The starting design was a 91-residue helical minibinder set against a predicted lipoprotein of the COG4315 family from Actinomycetes.

Target sequence: MATSKLGKVIVDAKGMTVYYFTPDTAGSGKSACSGKCLTAWPAVVPSATVPTATGVSAKLGAITRDDGTKQATVDGRPVYTFAFDKAPGDVTGQGDKGVWWVISPDGAQIGG

Starting design: SLSLLSREEQIRVLNERYWKYFDRFFERYYERYRDYFSEDEFFRLMFRFVDAAYERLEDVFLANPDDEEPFRRAFEAVAEAFDAYIRRLLQ

Predicted complex (target, then binder):
Amino acid sequence: MATSKLGKVIVDAKGMTVYYFTPDTAGSGKSACSGKCLTAWPAVVPSATVPTATGVSAKLGAITRDDGTKQATVDGRPVYTFAFDKAPGDVTGQGDKGVWWVISPDGAQIGG
Amino acid sequence: SLSLLSREEQIRVLNERYWKYFDRFFERYYERYRDYFSEDEFFRLMFRFVDAAYERLEDVFLANPDDEEPFRRAFEAVAEAFDAYIRRLLQ
Repeated sequence: MATSKLGKVIVDAKGMTVYYFTPDTAGSGKSACSGKCLTAWPAVVPSATVPTATGVSAKLGAITRDDGTKQATVDGRPVYTFAFDKAPGDVTGQGDKGVWWVISPDGAQIGG
Repeated sequence: SLSLLSREEQIRVLNERYWKYFDRFFERYYERYRDYFSEDEFFRLMFRFVDAAYERLEDVFLANPDDEEPFRRAFEAVAEAFDAYIRRLLQ
């Protein structure tokens, strides 16, 4: 995790902010974001060595997308980065369209 | 009827329509301008332009939950405005 202007948040292996997408259903094994949605909000690729993330108490996992690629989950919800965040610490996707929200280290959605 | 769905379900339908039409219009306009922009450059321009119109698109969806055509027309109007914007950039 990392500290942002929104508090401590879950980040990917490169330190980039990670988001939930509220149309996703926790534990469903599916993502509602595909095509150009995914271009704007790339799926976080799961890693066995880094995304265990010190200070993260949420349950980390993965789904297999329809195209066979893997996507990380937090408490069973698929997670994404935002293509317009330029650097670690950016949270410019927060609240976008009322459906994109950063994640506290305990897996709670921040906002919405 | 979408008007009978929960807010959460309505948000899912709105998101599905938004990206359906974004994808459709992106393919159409990028084919027209691919000699001038990389796919990533064009995507970023279109994303920002359409994102700026999101509240209008949302309003159309909420006013016409059971008829997809008003939303499609509103999105098409935004895409046509984006096309005009791109043409001015290239003059």

The binder's first helix ran from the target's loop at F21 and P23 to its helix at K36 and C37. The second lay across the target's T39, A40, F82 and F84, and both reached target K97. All structures and binding changes here came from a model's predictions, not from measurement.

## Design 1: position 47

F47→H replaced a binder ring that rested on the target's A40, F82 and F84. The design came out behind the start in the prediction. Histidine kept only F84, and binder R12 lost its hydrogen bond to target T25. A smaller, more polar ring probably covered this hydrophobic patch less well.

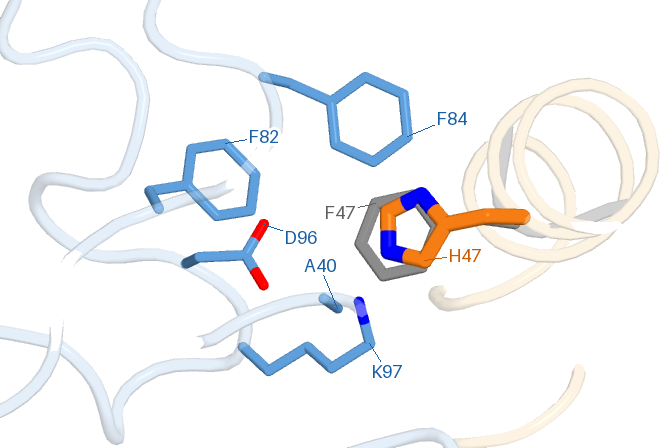
F47→H beside target A40, F82 and F84, with the old side chain gray, the new one orange and target residues blue. In every panel, a dashed line is a polar contact in that particular model; the text goes by what most predictions agree on, which may be fewer bonds.

## Design 2: positions 18 and 26

Y18→R/F26→K put positive charges in place of rings lying against target K97 and K36, respectively. By the model, binding became far less likely. No reliable placement emerged, so the new contacts were unknown. Repulsion from the target's lysines was a plausible cause, though neither edit was tried alone.

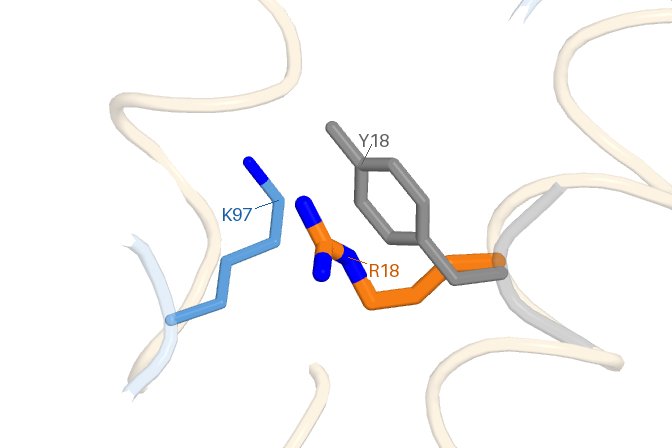
Y18→R near target K97, overlaid on the earlier design's pose.

## Design 3: positions 12 and 85

In R12→D/Y85→E, the arginine had lain on target P23 and hydrogen-bonded to its backbone and to T25. Y85, in the binder's third helix, had no lasting target contact. The pair fell far behind in the prediction, and the model could not place it with confidence. Aspartate may have failed to replace those bonds, or the other edit may have unsettled the binder's fold.

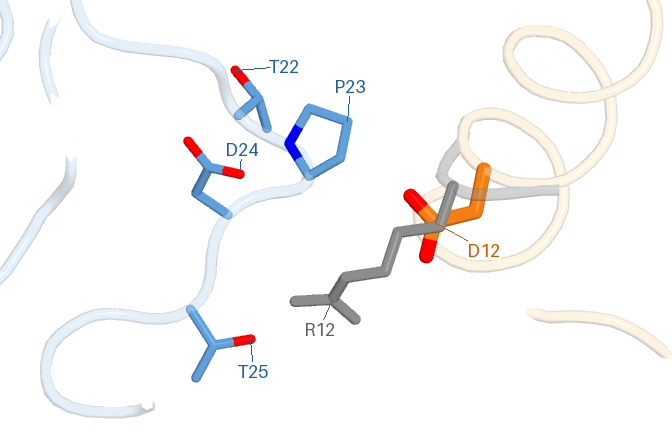
R12→D beside target T22, P23, D24 and T25.

## Design 4: position 12

R12→Q changed only the arginine that held target P23 and T25. This design was less likely to bind, by the model. Glutamine preserved the packing and backbone bond at P23 but missed T25. Giving up that bond with nothing in return may have explained the drop.

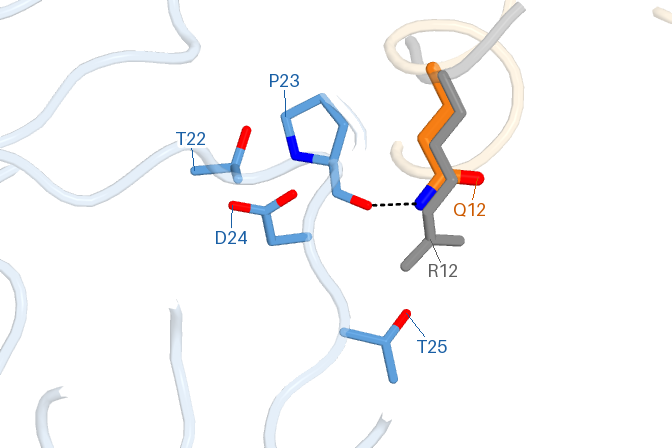
R12→Q beside target T22, P23, D24 and T25.

## Design 5: position 15

N15→G removed a side chain that sat against target F21 and P23. It came out well behind the start in the prediction. Glycine made no persistent contact, and binder R12 let go of T25, although binder Y54 gained a bond to the backbone of target K97. Glycine probably left a gap and weakened the helix.

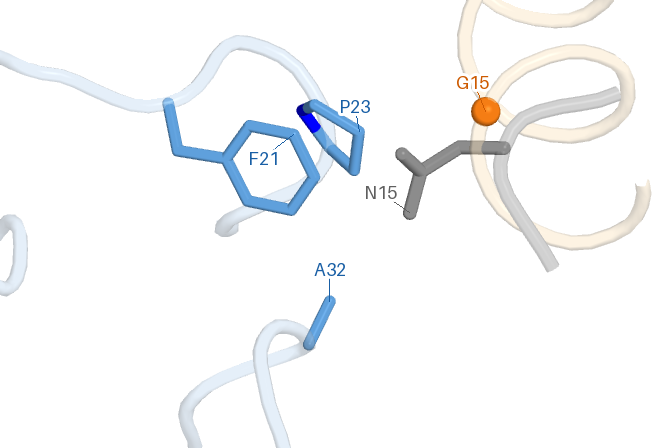
N15→G near target F21, P23 and A32.

## Design 6: positions 8 and 26

E8→V/F26→P changed a glutamate that grazed target T22 and a ring that covered target K36. The model rated binding much less likely. Valine only brushed T22 and P23, proline had no stable contact, and binder E39 lost its salt bridge to K36. Binder I11 and N15 gained contacts with target P23 and A32, respectively. Proline, which disrupts helices, was the likelier cause, but was not isolated.

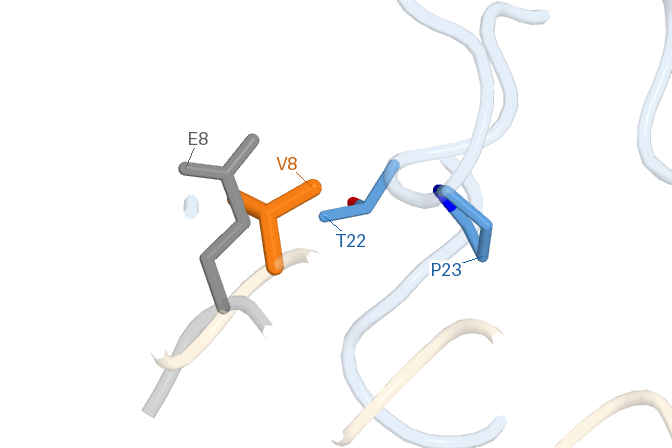
E8→V beside target T22 and P23.

## Design 7: positions 12 and 23

R12→Q/D23→K paired the earlier glutamine edit with replacement of an aspartate that lay against target K36 and bonded to its backbone. The prediction put it far behind the start, with no dependable bound arrangement. Since R12→Q alone had cost less, the lysine seemed to add harm, perhaps by bringing a positive charge next to K36.

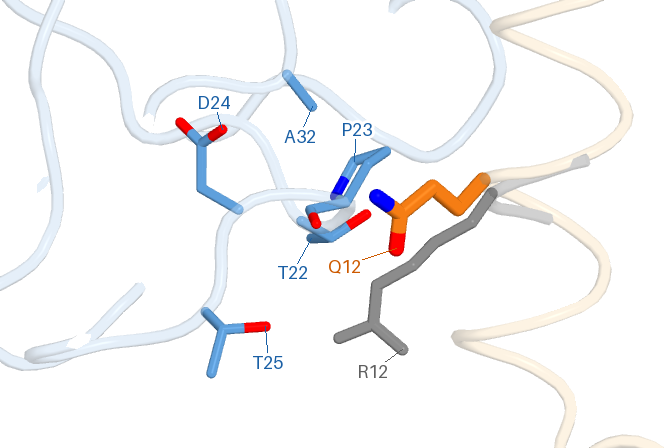
R12→Q near target T22, P23 and T25, overlaid on the earlier design's pose.

## Design 8: positions 15 and 39

N15→W/E39→W replaced the asparagine on target F21 and P23 and the glutamate paired with target K36. The result was far less likely to bind, by the model. W15 reached the target's F21, C37, K97, V99 and W100, while W39 rested on T39. Binder D23 and E27 formed salt bridges to K36, but D23 and R44 lost their bonds to the target backbone, and R12 its packing on P23. The bulky rings may have shifted the helices out of their fit.

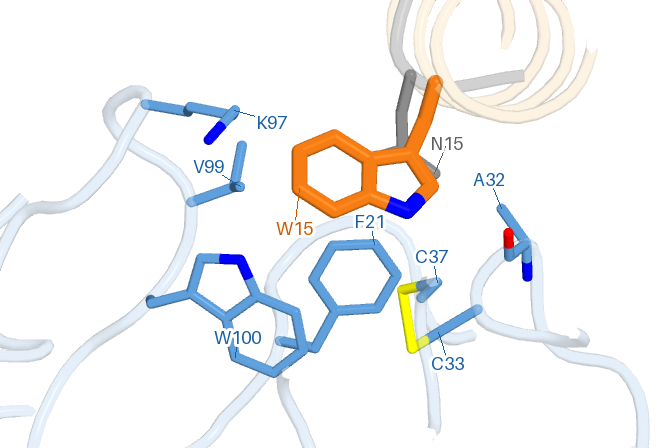
N15→W among target F21, C37, K97, V99 and W100.

## Design 9: position 19

W19→F shrank the ring lying on target K36 and C37. This edit alone left the design far behind in the prediction. Phenylalanine touched the same residues, but binder D23 traded its K36 backbone bond for a salt bridge, and binder E39 lost its own. Tryptophan's broader ring may have held K36 in position for these neighbours.

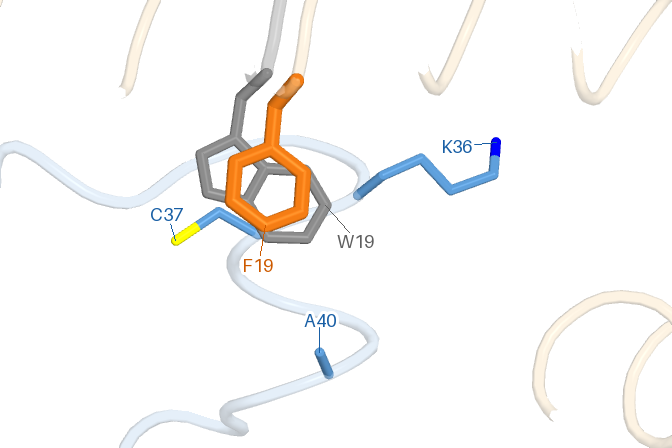
W19→F beside target K36, C37 and A40.

## Design 10: positions 26 and 43

F26→Y/F43→S altered two rings on target K36, the second of which also covered T39 and A40. By the model, the chance of binding dropped sharply. Tyrosine stayed on K36, whereas serine only skimmed K36 and T39, and binder R44 gained contact with target A83. Lost nonpolar cover at position 43 seemed the likelier cause, though the edits were not separated.

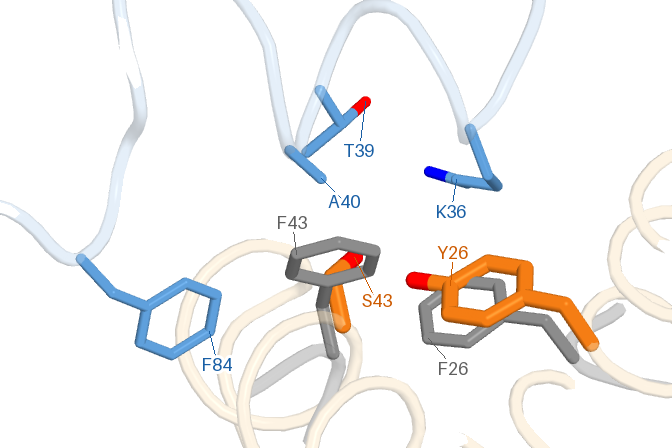
F26→Y/F43→S around target K36, T39, A40 and F84.

## Design 11: position 15

N15→S shortened the side chain against target F21 and P23. It came out ahead in the prediction and was carried forward as the best design so far. Serine touched F21, P23 and V99 only lightly, so the contacts did not explain the gain. A small side chain may have eased a tight spot without glycine's cost to the helix.

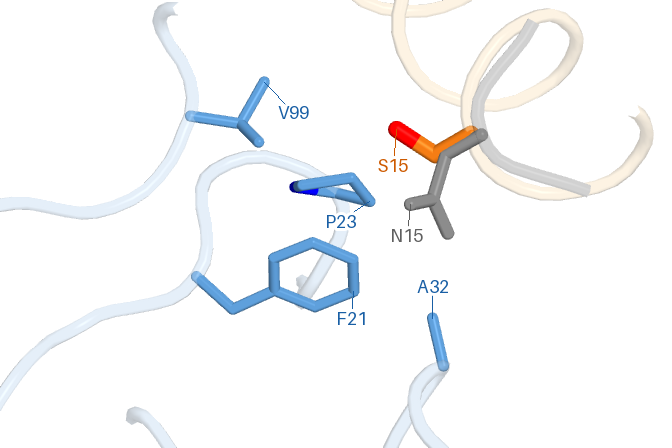
N15→S near target F21, P23, A32 and V99.

## Design 12: positions 26 and 43

F26→Y/F43→H, made on the S15 design, again changed the rings covering target K36, T39 and A40. The model judged it much less likely to bind than that design. Both new rings kept the old contacts, and histidine added a bond to the K36 backbone. However, binder R44 lost its bond to target A83, and binder R48 left F84. Position 43 may have needed a nonpolar ring, but F26→Y, shared with design 10, could also have been responsible.

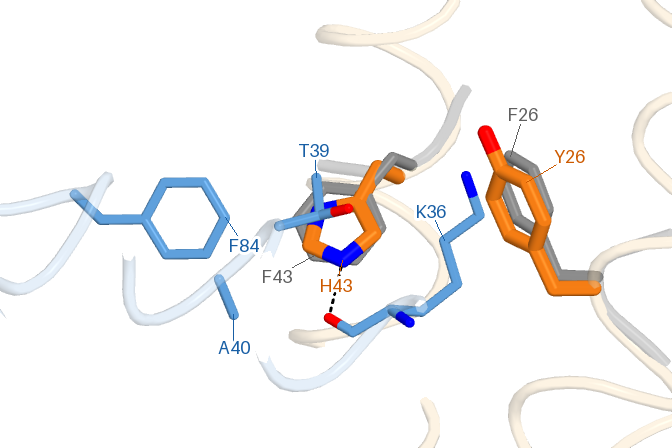
F26→Y/F43→H around target K36, T39, A40 and F84.

## Design 13: positions 12 and 23

R12→I/D23→Q replaced the residues bonded to target P23 and T25 and to the K36 backbone. The pair landed far behind the best design so far in the prediction, and its position on the target was uncertain. Isoleucine's side chain could form no hydrogen bonds and glutamine removed a negative charge near K36, so either could have contributed.

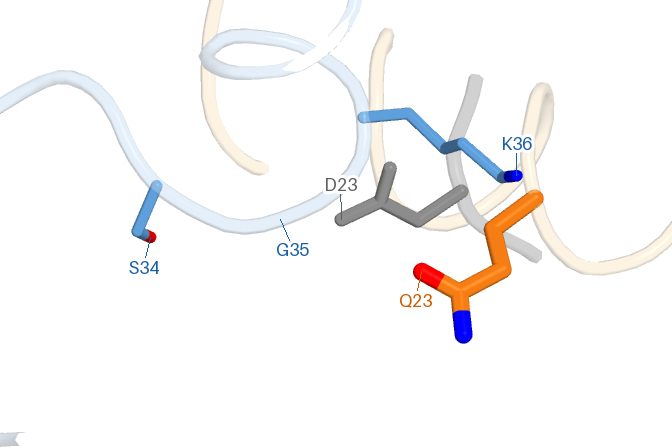
D23→Q beside target S34, G35 and K36.

## Design 14: positions 8 and 12

E8→Q/R12→N changed a glutamate with no lasting contact in the S15 design, and the arginine on target P23 and T25. This design was more likely to bind, by the model, and both edits were carried forward with S15.

Q8 lay against target T22 and hydrogen-bonded to it and to the G98 backbone. N12 bonded to T22's side chain and backbone while resting on T22 and P23. Binder S15 also settled onto target V99, and binder W19 onto A40. Amides can both donate and accept hydrogen bonds, and this network probably outweighed the loss of T25, though neither edit could be credited alone.

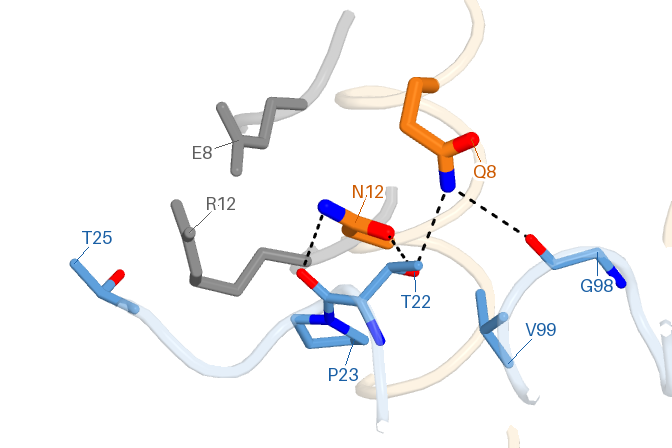
E8→Q/R12→N around target T22, P23, T25 and G98.

## Design 15: position 44

R44→V replaced an arginine that bonded to the backbone of target A83 and lay on F84. It came out about level in the prediction and was not kept. Valine retained F84 but lost the bond, and binder F47 slipped off target F82. Those lost contacts appeared dispensable here.

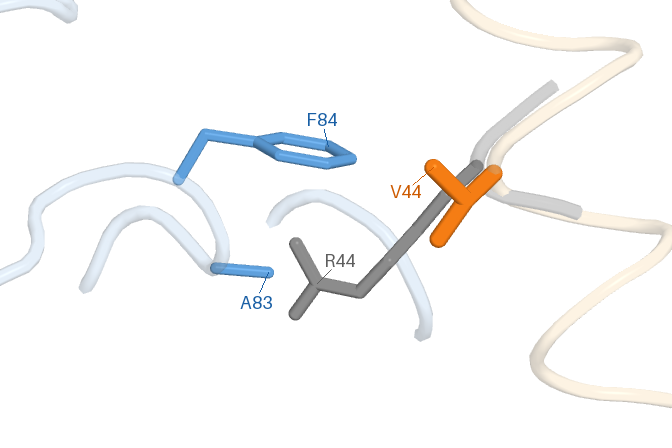
R44→V beside target A83 and F84.

## Design 16: positions 8 and 51

Q8→L/D51→Q replaced the glutamine bonded to target T22 and G98, and an aspartate that formed a salt bridge with target K97 while sitting near the like-charged D96. Binding became far less likely, by the model, which found no convincing placement. Losing Q8's bonds, the salt bridge or both may have outweighed any relief of repulsion from D96.

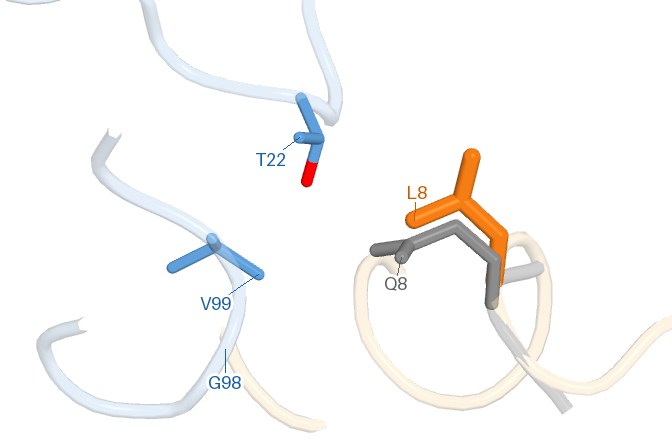
Q8→L near target T22, G98 and V99, overlaid on the earlier design's pose.

## The final design and the target's preferences

The best overall was design 14, carrying E8→Q/R12→N/N15→S. It finished far ahead of the start in the prediction, with a confidently modelled interface.

Final design: SLSLLSRQEQINVLSERYWKYFDRFFERYYERYRDYFSEDEFFRLMFRFVDAAYERLEDVFLANPDDEEPFRRAFEAVAEAFDAYIRRLLQ

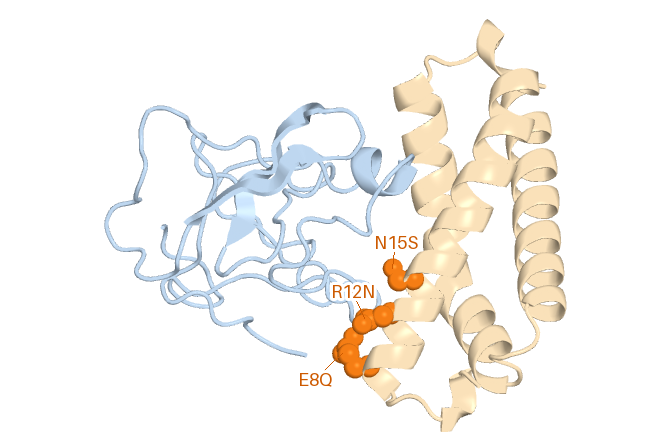
The whole final complex, with the target pale blue, the binder pale orange and side chains changed from the start as orange spheres.

The predictions favored polar groups at the target's T22 loop, supplied together by binder Q8 and N12, and a small serine at binder position 15 against target F21 and V99. Around target K36, they favored keeping the binder's aromatic W19, F22, F26 and F43 and acidic D23 and E39. Binder F47 suited the hydrophobic patch of A40, F82 and F84, while binder Y18, D51 and Y54 met target K97. Position 44 tolerated valine. Several of these residues were changed only in pairs, and F22 and Y54 never, so the clearest evidence was for S15, W19 and F47.

The model disfavored glycine at binder position 15, glutamine alone at 12, a smaller ring at 19 and histidine at 47. Paired edits also argued, less firmly, against positive charges facing the target's lysines, proline in the first helix, polar replacements for F43 and added bulk at 15 and 39.